Editing an antibody Fv against a head decoration protein

A lone lysine supplies the only positive charge in a site otherwise made of small, nonpolar and acidic residues, mostly on loops. The site belongs to our target, a head decoration protein from Negativicutes, possibly just one domain of it.

Target sequence: MAELITTTTGVHYDDLIGGTNVSVVTANVAVSGATLARGALLTVTDGTAAASAKGAAANAILAASVVAEDTVATVYVKGQFNRESVIVAEGDDINSHEAELRNVGIYLTSLKG

Starting antibody Fv: VH: EVQLQQSGAELVKPGASVKLSCTASGFSITGLAIHWVKQRPEKGLEWIGRIFLGKGSIKYDPKFQDKATITADTSSNTAYLQLSSLTSEDTAVYYCAGGRQAYFSYWGQGTTLTVSS VL: DIQMTQSPASLSASVGETVTITCRASGNINNNLAWYQQKQGKSPQLLVYNANYLKDGVPSRFSGSGSGTQYSLKINSLQPEDFGSYYCQHHFKTPLTFGGGTKLEIK

Modelled complex:
Amino acid sequence: MAELITTTTGVHYDDLIGGTNVSVVTANVAVSGATLARGALLTVTDGTAAASAKGAAANAILAASVVAEDTVATVYVKGQFNRESVIVAEGDDINSHEAELRNVGIYLTSLKG
Amino acid sequence: EVQLQQSGAELVKPGASVKLSCTASGFSITGLAIHWVKQRPEKGLEWIGRIFLGKGSIKYDPKFQDKATITADTSSNTAYLQLSSLTSEDTAVYYCAGGRQAYFSYWGQGTTLTVSS
Amino acid sequence: DIQMTQSPASLSASVGETVTITCRASGNINNNLAWYQQKQGKSPQLLVYNANYLKDGVPSRFSGSGSGTQYSLKINSLQPEDFGSYYCQHHFKTPLTFGGGTKLEIK
């Protein structure tokens, strides 16, 4: 059994965190005009996050959901995250970002083989 | 992939209430913002409001704040739009729409509501 | 609240022509602008997001442009399947208002 459904820590309404072999590191960055769920793949440039466009370089994962009125987002900059739970742009493929994410300390794992 | 399936057409009398549903498949509604949109030919598309369970946020256009109530049920992956005190002005097609981001990547098929005496 | 003013309200053009539809926002929306196409009897479908990004699968003859308060959708070399209505919408702050729409008729 590769994954167990548990209640939650808050939760197991999502399976974003993929393991504990690499410590999670967060940062607070600026954001504007976004409505994004936890797990969104992000491009942070000069301290400002935006959702990664298809094929754009990515370097963070959204830790807590944001709405358009928010001006600050908490993002993961290091850790292990299940590829099935990372939210990418329409038509994009999380696996195409794997090497670049590894280069910044973000490691993709899998919920299922 | 993600699909939004809406409930069927409704014919109701003035003064009644109605509850329309929008069920997502292929993705949890906790990861989507689910929006409701009204369309009458002479008025085009009007945004009613949205529910975003990932933040616990419900927002309405002020025009609909006393007309519409948006709720959701995560166990059935379904969002709802309740319209109260119906009048002929509420006759329209109602769409649910959603996205992983702020724009609407997914649209339901629409529900026709007819308010007629 | 930010209001969207879309023009023209209707437009007739021949197959092969190039057309441009415009939207003006009453305040800066910082490229948080989407374009939708709606064919008769169907739900709207996303064409362009964030002002100038084409949704996957949308033909390259469609393009979005603009910034600040002024935005455009351009359709090069119109095809018969492009007939329908087009709407802009900002997604900057709630309420997420739509433009009044443009009905495109192909002659």
């Amino acid at each position: 059994m590769a994954e167990l459904i548990t209640t939650t820590t808050g939760v197991h309404y999502d399976d974003l965190i993929g393991g504990t072999n690499v410590s999670v590191v967060t940062a607070n960055v600026a954001v504007s005009g976004a409505t994004l769920a936890r797990g969104a793949l992000l491009t942070v440039t000069d301290g400002t996050a935006a959702a990664s466009a298809k094929g754009a370089a990515a370097n963070a994962i959204l830790a807590a959901s944001v709405v358009a009125e928010d001006t600050v987002a908490t993002v993961y900059v290091k850790g292990q995250f299940n590829r099935e739970s990372v939210i990418v742009a329409e038509g994009d493929d999380i696996n195409s970002h794997e090497a670049e994410l590894r280069n910044v300390g973000i490691y993709l794992t899998s919920l299922k083989g | 992939e993600v699909q939004l399936q809406q409930s069927g057409a409704e014919l109701v009398k003035p003064g009644a209430s109605v509850k329309l549903s929008c069920t997502a498949s292929g993705f949890s509604i906790t990861g989507l913002a689910i929006h409701w949109v009204k369309q009458r030919p002479e008025k085009g598309l009007e945004w009613i409001g949205r529910i975003f369970l990932g933040k616990g946020s419900i927002k309405y256009d002020p025009k609909f704040q006393d007309k519409a109530t948006i709720t959701a049920d995560t166990s059935s992956n379904t969002a709802y739009l309740q319209l109260s005190s119906l009048t002929s002005e509420d006759t329209a097609v109602y769409y649910c729409a959603g996205g992983r981001q702020a724009y609407f990547s997914y649209w339901g098929q629409g529900t026709t509501l007819t308010v007629s005496s | 609240d930010i209001q969207m003013t879309q023009s023209p309200a209707s437009l007739s053009a021949s197959v092969g022509e190039t057309v441009t539809i415009t939207c003006r926002a009453s305040g800066n929306i910082n490229n948080n602008l989407a374009w939708y196409q709606q064919k008769q009897g169907k739900s709207p479908q996303l064409l362009v997001y964030n002002a100038n990004y084409l949704k996957d699968g949308v033909p390259s003859r469609f393009s979005g442009s603009g910034s600040g308060t002024q935005y455009s959708l351009k359709i090069n070399s119109l095809q018969p399947e492009d007939f329908g209505s087009y709407y802009c919408q900002h997604h900057f702050k709630t309420p997420l208002t739509f433009g009044g729409g443009t009905k495109l008729e192909i002659k």

Binder residues are marked HC for the heavy chain or LC for the light chain, numbered sequentially along each; unmarked residues are the target's. Each variant is compared with the parent, the best design so far. All structures and outcomes here come from computation, and none has been checked by experiment.

1. Would HC lysine 55 to histidine be considered an affinity-maturing change? Prediction: No, it erodes affinity severely. In CDR-H2, HC Lys55 lies against Ser65 and Val67 and forms a salt bridge with Asp70. The variant cannot be placed reliably on the target, so the cause is uncertain, though a rigid ring may fit poorly where a flexible chain lay. The parent stays.

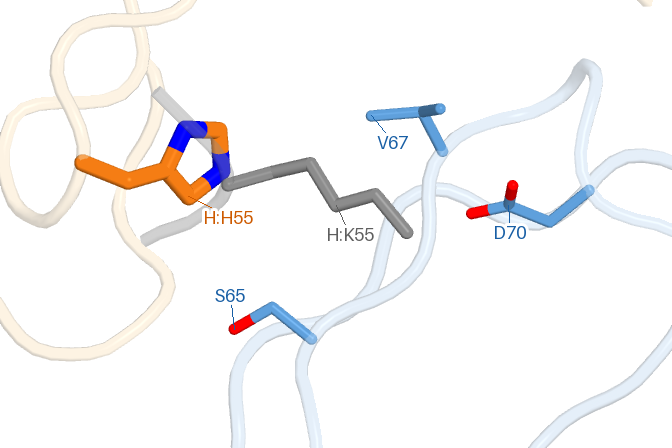
HC lysine 55 to histidine, laid onto the parent's pose near Ser65, Val67 and Asp70, with the old side chain gray, the new one orange and target residues blue. These views use one predicted model apiece and draw its polar contacts as dashes; the text counts only contacts that most of the models share.

2. Is binding to the target preserved in the HC glycine 54 to lysine variant? Prediction: No, it's reduced. HC Gly54, in CDR-H2, hydrogen-bonds through its backbone to Ser65. No dependable pose emerges with lysine, whose long, charged side chain may be too much for so close an approach. The edit is dropped.

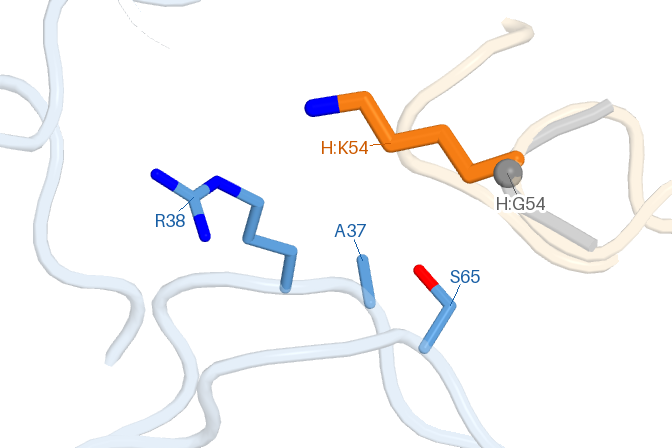
HC glycine 54 to lysine, with Ala37, Arg38 and Ser65.

3. Could HC glycine 31 to proline weaken the interaction with the target? Prediction: Yes, it likely weakens it greatly. HC Gly31, in CDR-H1, only grazes Ala37, and the variant's placement is uncertain. Proline restricts the backbone and removes its amide hydrogen, which could distort the loop. Glycine remains.

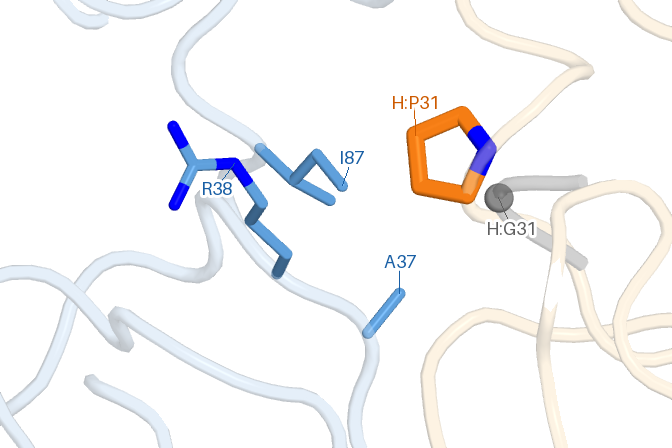
HC glycine 31 to proline, with Ala37, Arg38 and Ile87.

4. Is the LC aspartate 56 to isoleucine variant a stronger binder? Prediction: No, it's a much weaker binder. LC Asp56, in CDR-L2, forms a salt bridge with Lys54, the site's lone lysine. Isoleucine cannot pair with that charge, which plausibly explains why the model finds no convincing pose. The aspartate stays.

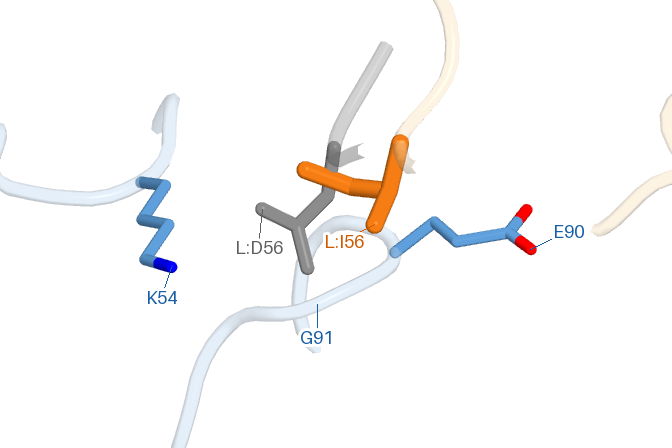
LC aspartate 56 to isoleucine, with Lys54, Glu90 and Gly91.

5. Does HC glycine 31 to lysine confer improved recognition of the target? Prediction: Yes, recognition improves greatly. Where glycine merely brushed Ala37, HC Lys31 packs against Ile87. Lysine's hydrocarbon stem can cover a nonpolar side chain while its charged tip stays in water, a likely source of the gain. This variant becomes the parent.

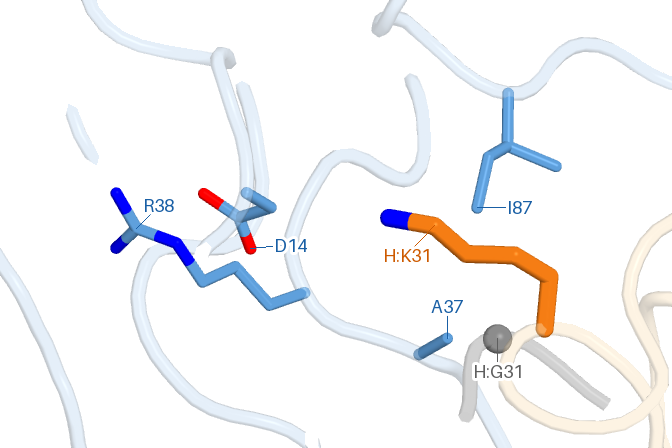
HC glycine 31 to lysine, with Asp14, Ala37, Arg38 and Ile87.

6. Would swapping the parent for the HC leucine 53 to phenylalanine variant improve our hit against the target? Prediction: No, a setback. Neither side chain at this CDR-H2 position makes lasting contact with the target, so the contacts do not explain the result. The leucine is kept.

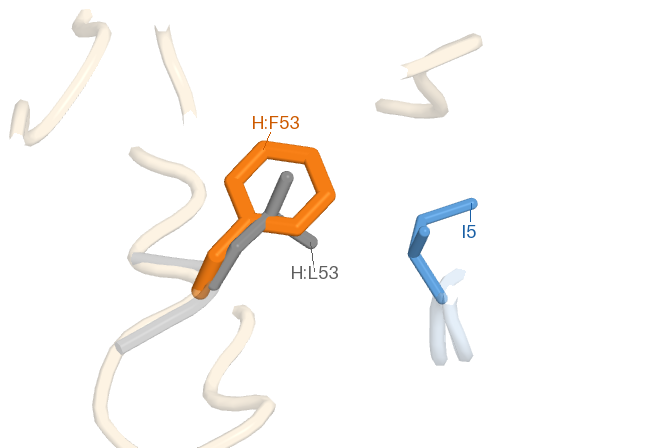
HC leucine 53 to phenylalanine, with Ile5.

7. Would HC phenylalanine 27 to asparagine count as affinity maturation? Prediction: No, it erodes affinity sharply. HC Phe27, in CDR-H1, rests on Ile87, whereas the variant has no trustworthy pose. Small, polar asparagine is a poor partner for isoleucine, and losing the ring may also unsettle the loop. The parent stands.

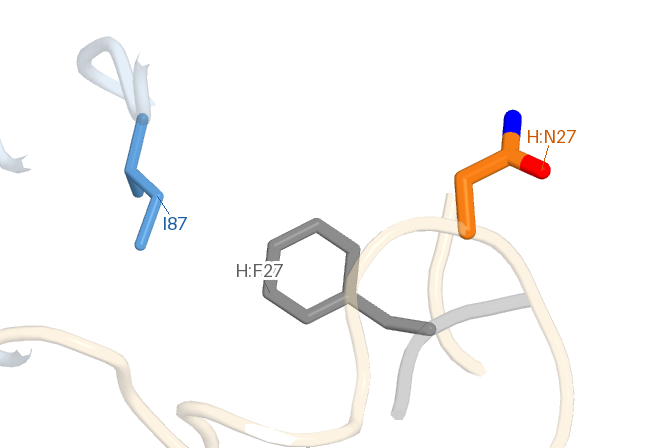
HC phenylalanine 27 to asparagine, laid onto the parent's pose beside Ile87.

8. Is binding preserved in the LC tyrosine 53 to isoleucine variant? Prediction: Yes, essentially preserved. LC Tyr53, in CDR-L2, leans on the target's Ala53, while isoleucine makes no consistent contact. That patch of packing appears to contribute little. With nothing gained, the edit is left behind.

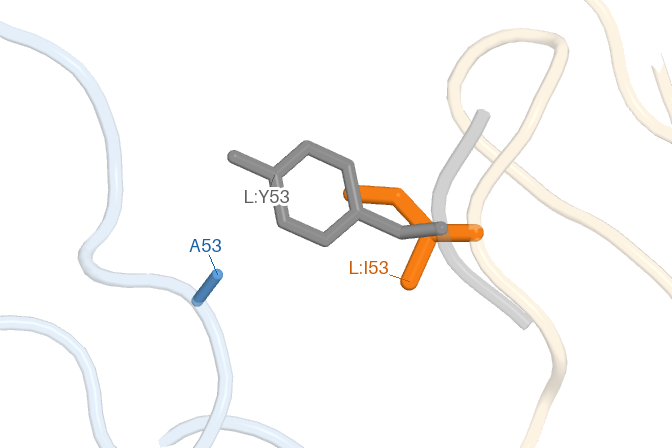
LC tyrosine 53 to isoleucine, with the target's Ala53.

9. Could LC tyrosine 53 to valine weaken the interaction? Prediction: Unlikely; it should stay similar. The still smaller valine also gives up the contact with the target's Ala53, supporting the idea that the ring is dispensable. The parent keeps its tyrosine.

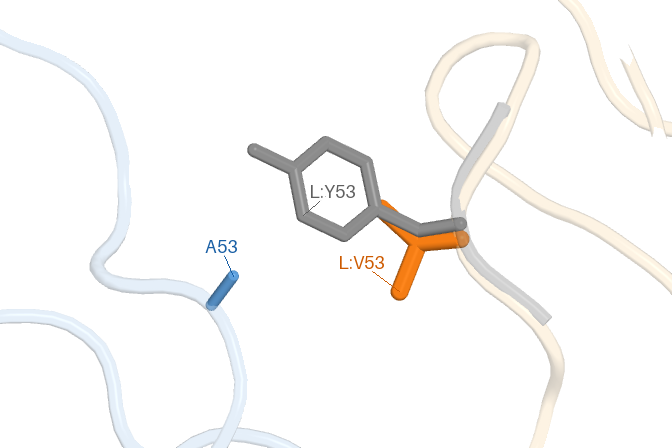
LC tyrosine 53 to valine, with the target's Ala53.

10. Is the HC phenylalanine 52 to tryptophan variant a stronger binder? Prediction: No, it's a far weaker binder. HC Phe52, in CDR-H2, nestles among Thr35, Leu36, Ala37, Ser65 and Val67. With tryptophan the complex cannot be modelled with confidence, suggesting that this largely nonpolar surface has no room for a bigger ring. Phenylalanine stays.

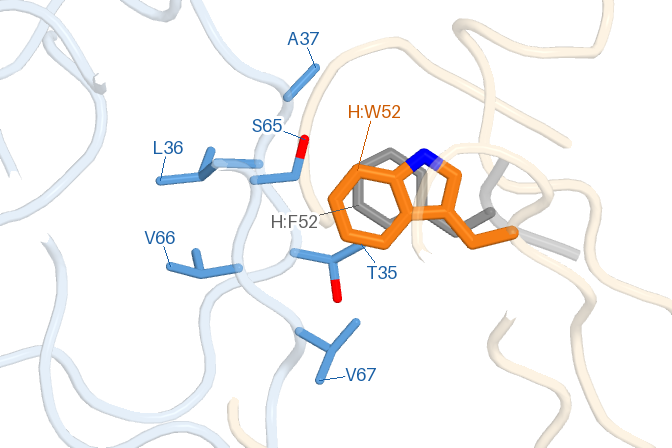
HC phenylalanine 52 to tryptophan, with Thr35, Leu36, Ala37, Ser65 and Val67.

11. Does HC glycine 54 to alanine confer improved recognition of the target? Prediction: Yes, recognition improves. HC Ala54 keeps the backbone hydrogen bond to Ser65 and adds packing against Ala37, although HC Phe52 no longer rests on Ser65. A methyl group seems to fill a space too small for lysine. This is the new parent.

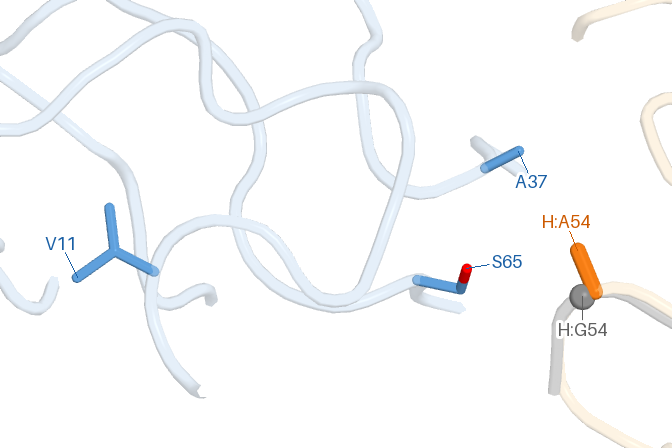
HC glycine 54 to alanine, with Val11, Ala37 and Ser65.

12. Would swapping the parent for the HC arginine 50 to methionine variant improve our hit? Prediction: No, it's a lateral change. In CDR-H2, HC Arg50 just skims Val67, and methionine just skims Thr35; LC Phe92 also loses its packing on Gly33. Neither side chain seems to offer much to the interface, and the edit is not carried forward.

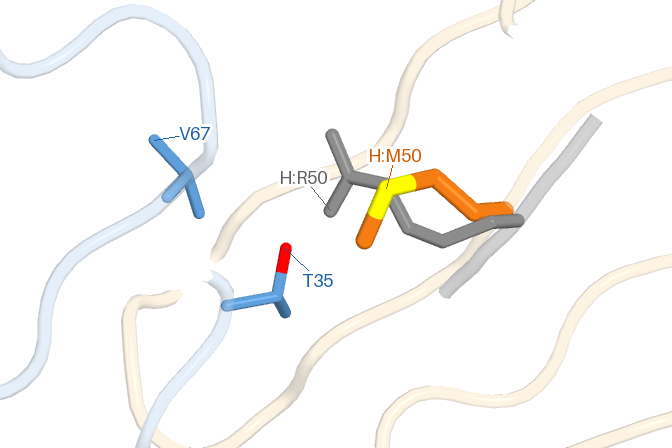
HC arginine 50 to methionine, with Thr35 and Val67.

13. Would LC threonine 94 to histidine be an affinity-maturing change? Prediction: No, it erodes affinity. LC Thr94, in CDR-L3, hydrogen-bonds to Glu69 through both backbone and side chain. Histidine still bonds to Glu69, but the backbone bond goes, as does the packing of LC Phe92 on Gly33. The larger residue may push the loop out of position. Threonine is retained.

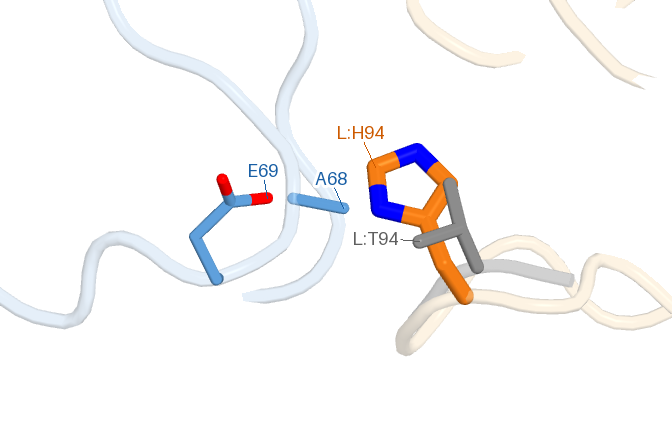
LC threonine 94 to histidine, with Ala68 and Glu69.

14. Is binding preserved in the LC lysine 55 to arginine variant? Prediction: Yes, essentially preserved. LC Lys55, in CDR-L2, hardly reaches Glu90, whereas arginine forms a salt bridge with it. Meanwhile HC Tyr106 stops packing on that glutamate, so gain and loss may cancel. The parent is unchanged.

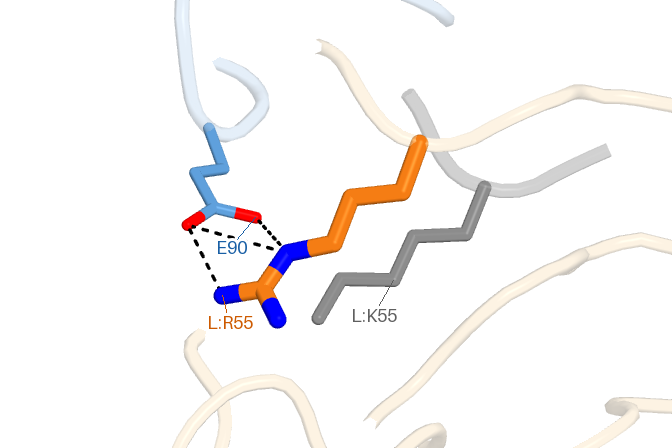
LC lysine 55 to arginine, with Glu90.

15. Could HC lysine 31 to tryptophan weaken the interaction? Prediction: Yes, it likely weakens it a great deal. Tryptophan packs on Ala37, abandoning the contact lysine makes with Ile87. Elsewhere, HC Glu1 comes close to the like-charged Glu90, and LC Phe92 gains a backbone-to-backbone hydrogen bond with Gly33. The lost packing and the repulsion probably outweigh the new contacts. Lysine stays.

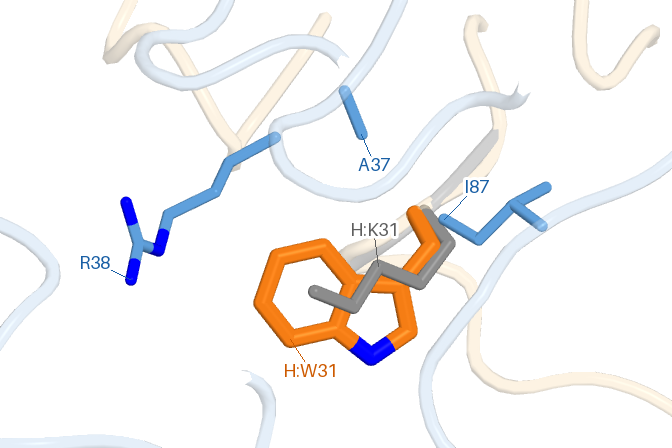
HC lysine 31 to tryptophan, with Ala37, Arg38 and Ile87.

16. Is the HC lysine 55 to alanine variant a stronger binder? Prediction: Yes, stronger. HC Lys55 packs on Ser65 and Val67, hydrogen-bonds to the Ser65 backbone and pairs with Asp70; alanine only brushes Ser65 and Val67. The contacts do not explain the gain, though holding a flexible, charged chain there may cost more than it returns. The lost salt bridge alone is therefore unlikely to account for the histidine result. This variant becomes the parent.

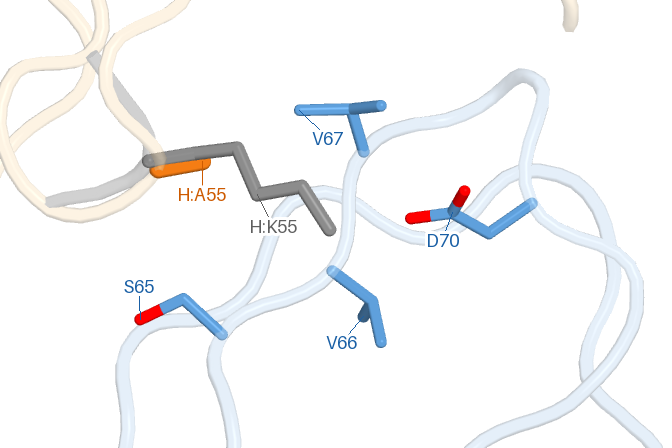
HC lysine 55 to alanine, with Ser65, Val66, Val67 and Asp70.

17. Does LC threonine 94 to arginine confer improved recognition? Prediction: No, recognition worsens greatly. Arginine trades threonine's hydrogen bonds to Glu69 for a salt bridge, and neighboring LC Lys93 loses its packing on Glu69. As with histidine, a bigger residue forfeits the backbone bond, suggesting that close fit matters more here than opposite charge. The edit is dropped.

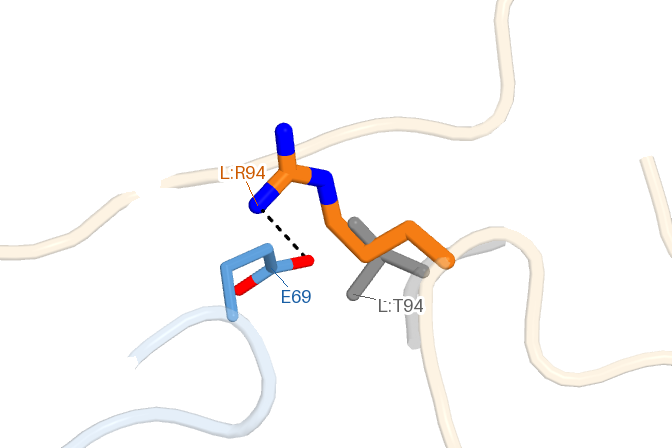
LC threonine 94 to arginine, with Glu69.

18. Would swapping the parent for the HC tyrosine 106 to leucine variant improve our hit? Prediction: No, a setback. HC Tyr106, in CDR-H3, lies against Glu90, which leucine does not reliably touch. HC Arg100 shifts its hydrogen bond from the backbone of Val88 to that of Ser52 and gains packing on Ile87 and Val88, while LC Phe92 comes off Gly33. The rearrangement apparently fails to make up for the ring. Tyrosine is kept.

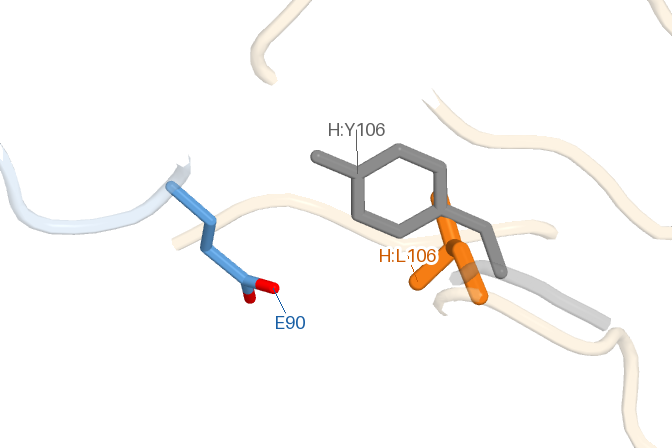
HC tyrosine 106 to leucine, with Glu90.

The best design overall is variant 16, which carries HC glycine 31 to lysine, HC glycine 54 to alanine and HC lysine 55 to alanine. It is predicted to bind far better than the start, and its interface is modelled with confidence.

Final Fv: VH: EVQLQQSGAELVKPGASVKLSCTASGFSITKLAIHWVKQRPEKGLEWIGRIFLAAGSIKYDPKFQDKATITADTSSNTAYLQLSSLTSEDTAVYYCAGGRQAYFSYWGQGTTLTVSS VL: DIQMTQSPASLSASVGETVTITCRASGNINNNLAWYQQKQGKSPQLLVYNANYLKDGVPSRFSGSGSGTQYSLKINSLQPEDFGSYYCQHHFKTPLTFGGGTKLEIK

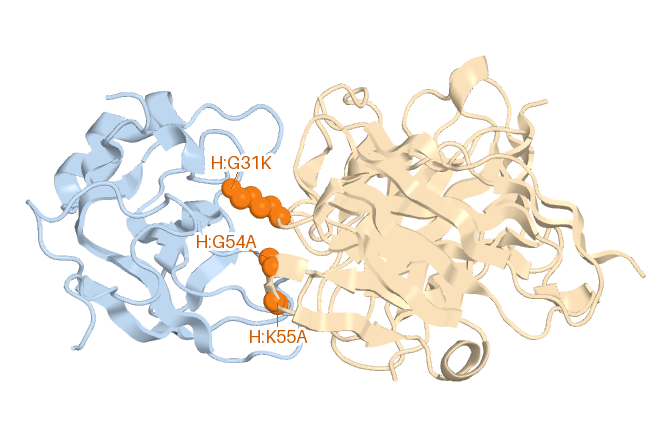
The whole final complex, with the target pale blue, the binder pale orange and the side chains that differ from the start as orange spheres.

What does this target want from a binder? The predictions favor a close-fitting CDR-H2: HC Phe52 against Thr35, Leu36, Ala37 and Val67, HC Ala54 against Ala37 with its backbone bonded to Ser65, and a small side chain at HC 55. At Ile87 they favor the long, flexible HC Lys31. HC Phe27 is also worth keeping, although it is not among the final model's main contacts.

Around the charged residues, they favor acidic LC Asp56 opposite Lys54, compact LC Thr94 hydrogen-bonded to Glu69, and aromatic HC Tyr106 on Glu90. HC Arg100 at the Val88 backbone, HC Gln101 on Leu36 and Ala51, LC Phe92 on Ser32 and Gly33, and LC Lys93 on Glu69 complete the modelled interface, but were never varied. HC 50, LC 53 and LC 55 tolerate the substitutions tried.

The predictions argue against proline or tryptophan at HC 31, larger rings at HC 52 and HC 53, lysine at HC 54, histidine at HC 55 and bulky residues at LC 94. They also caution against chasing salt bridges: apart from the pairing with Lys54, a side chain that fits appears to be worth more than one that merely matches a charge.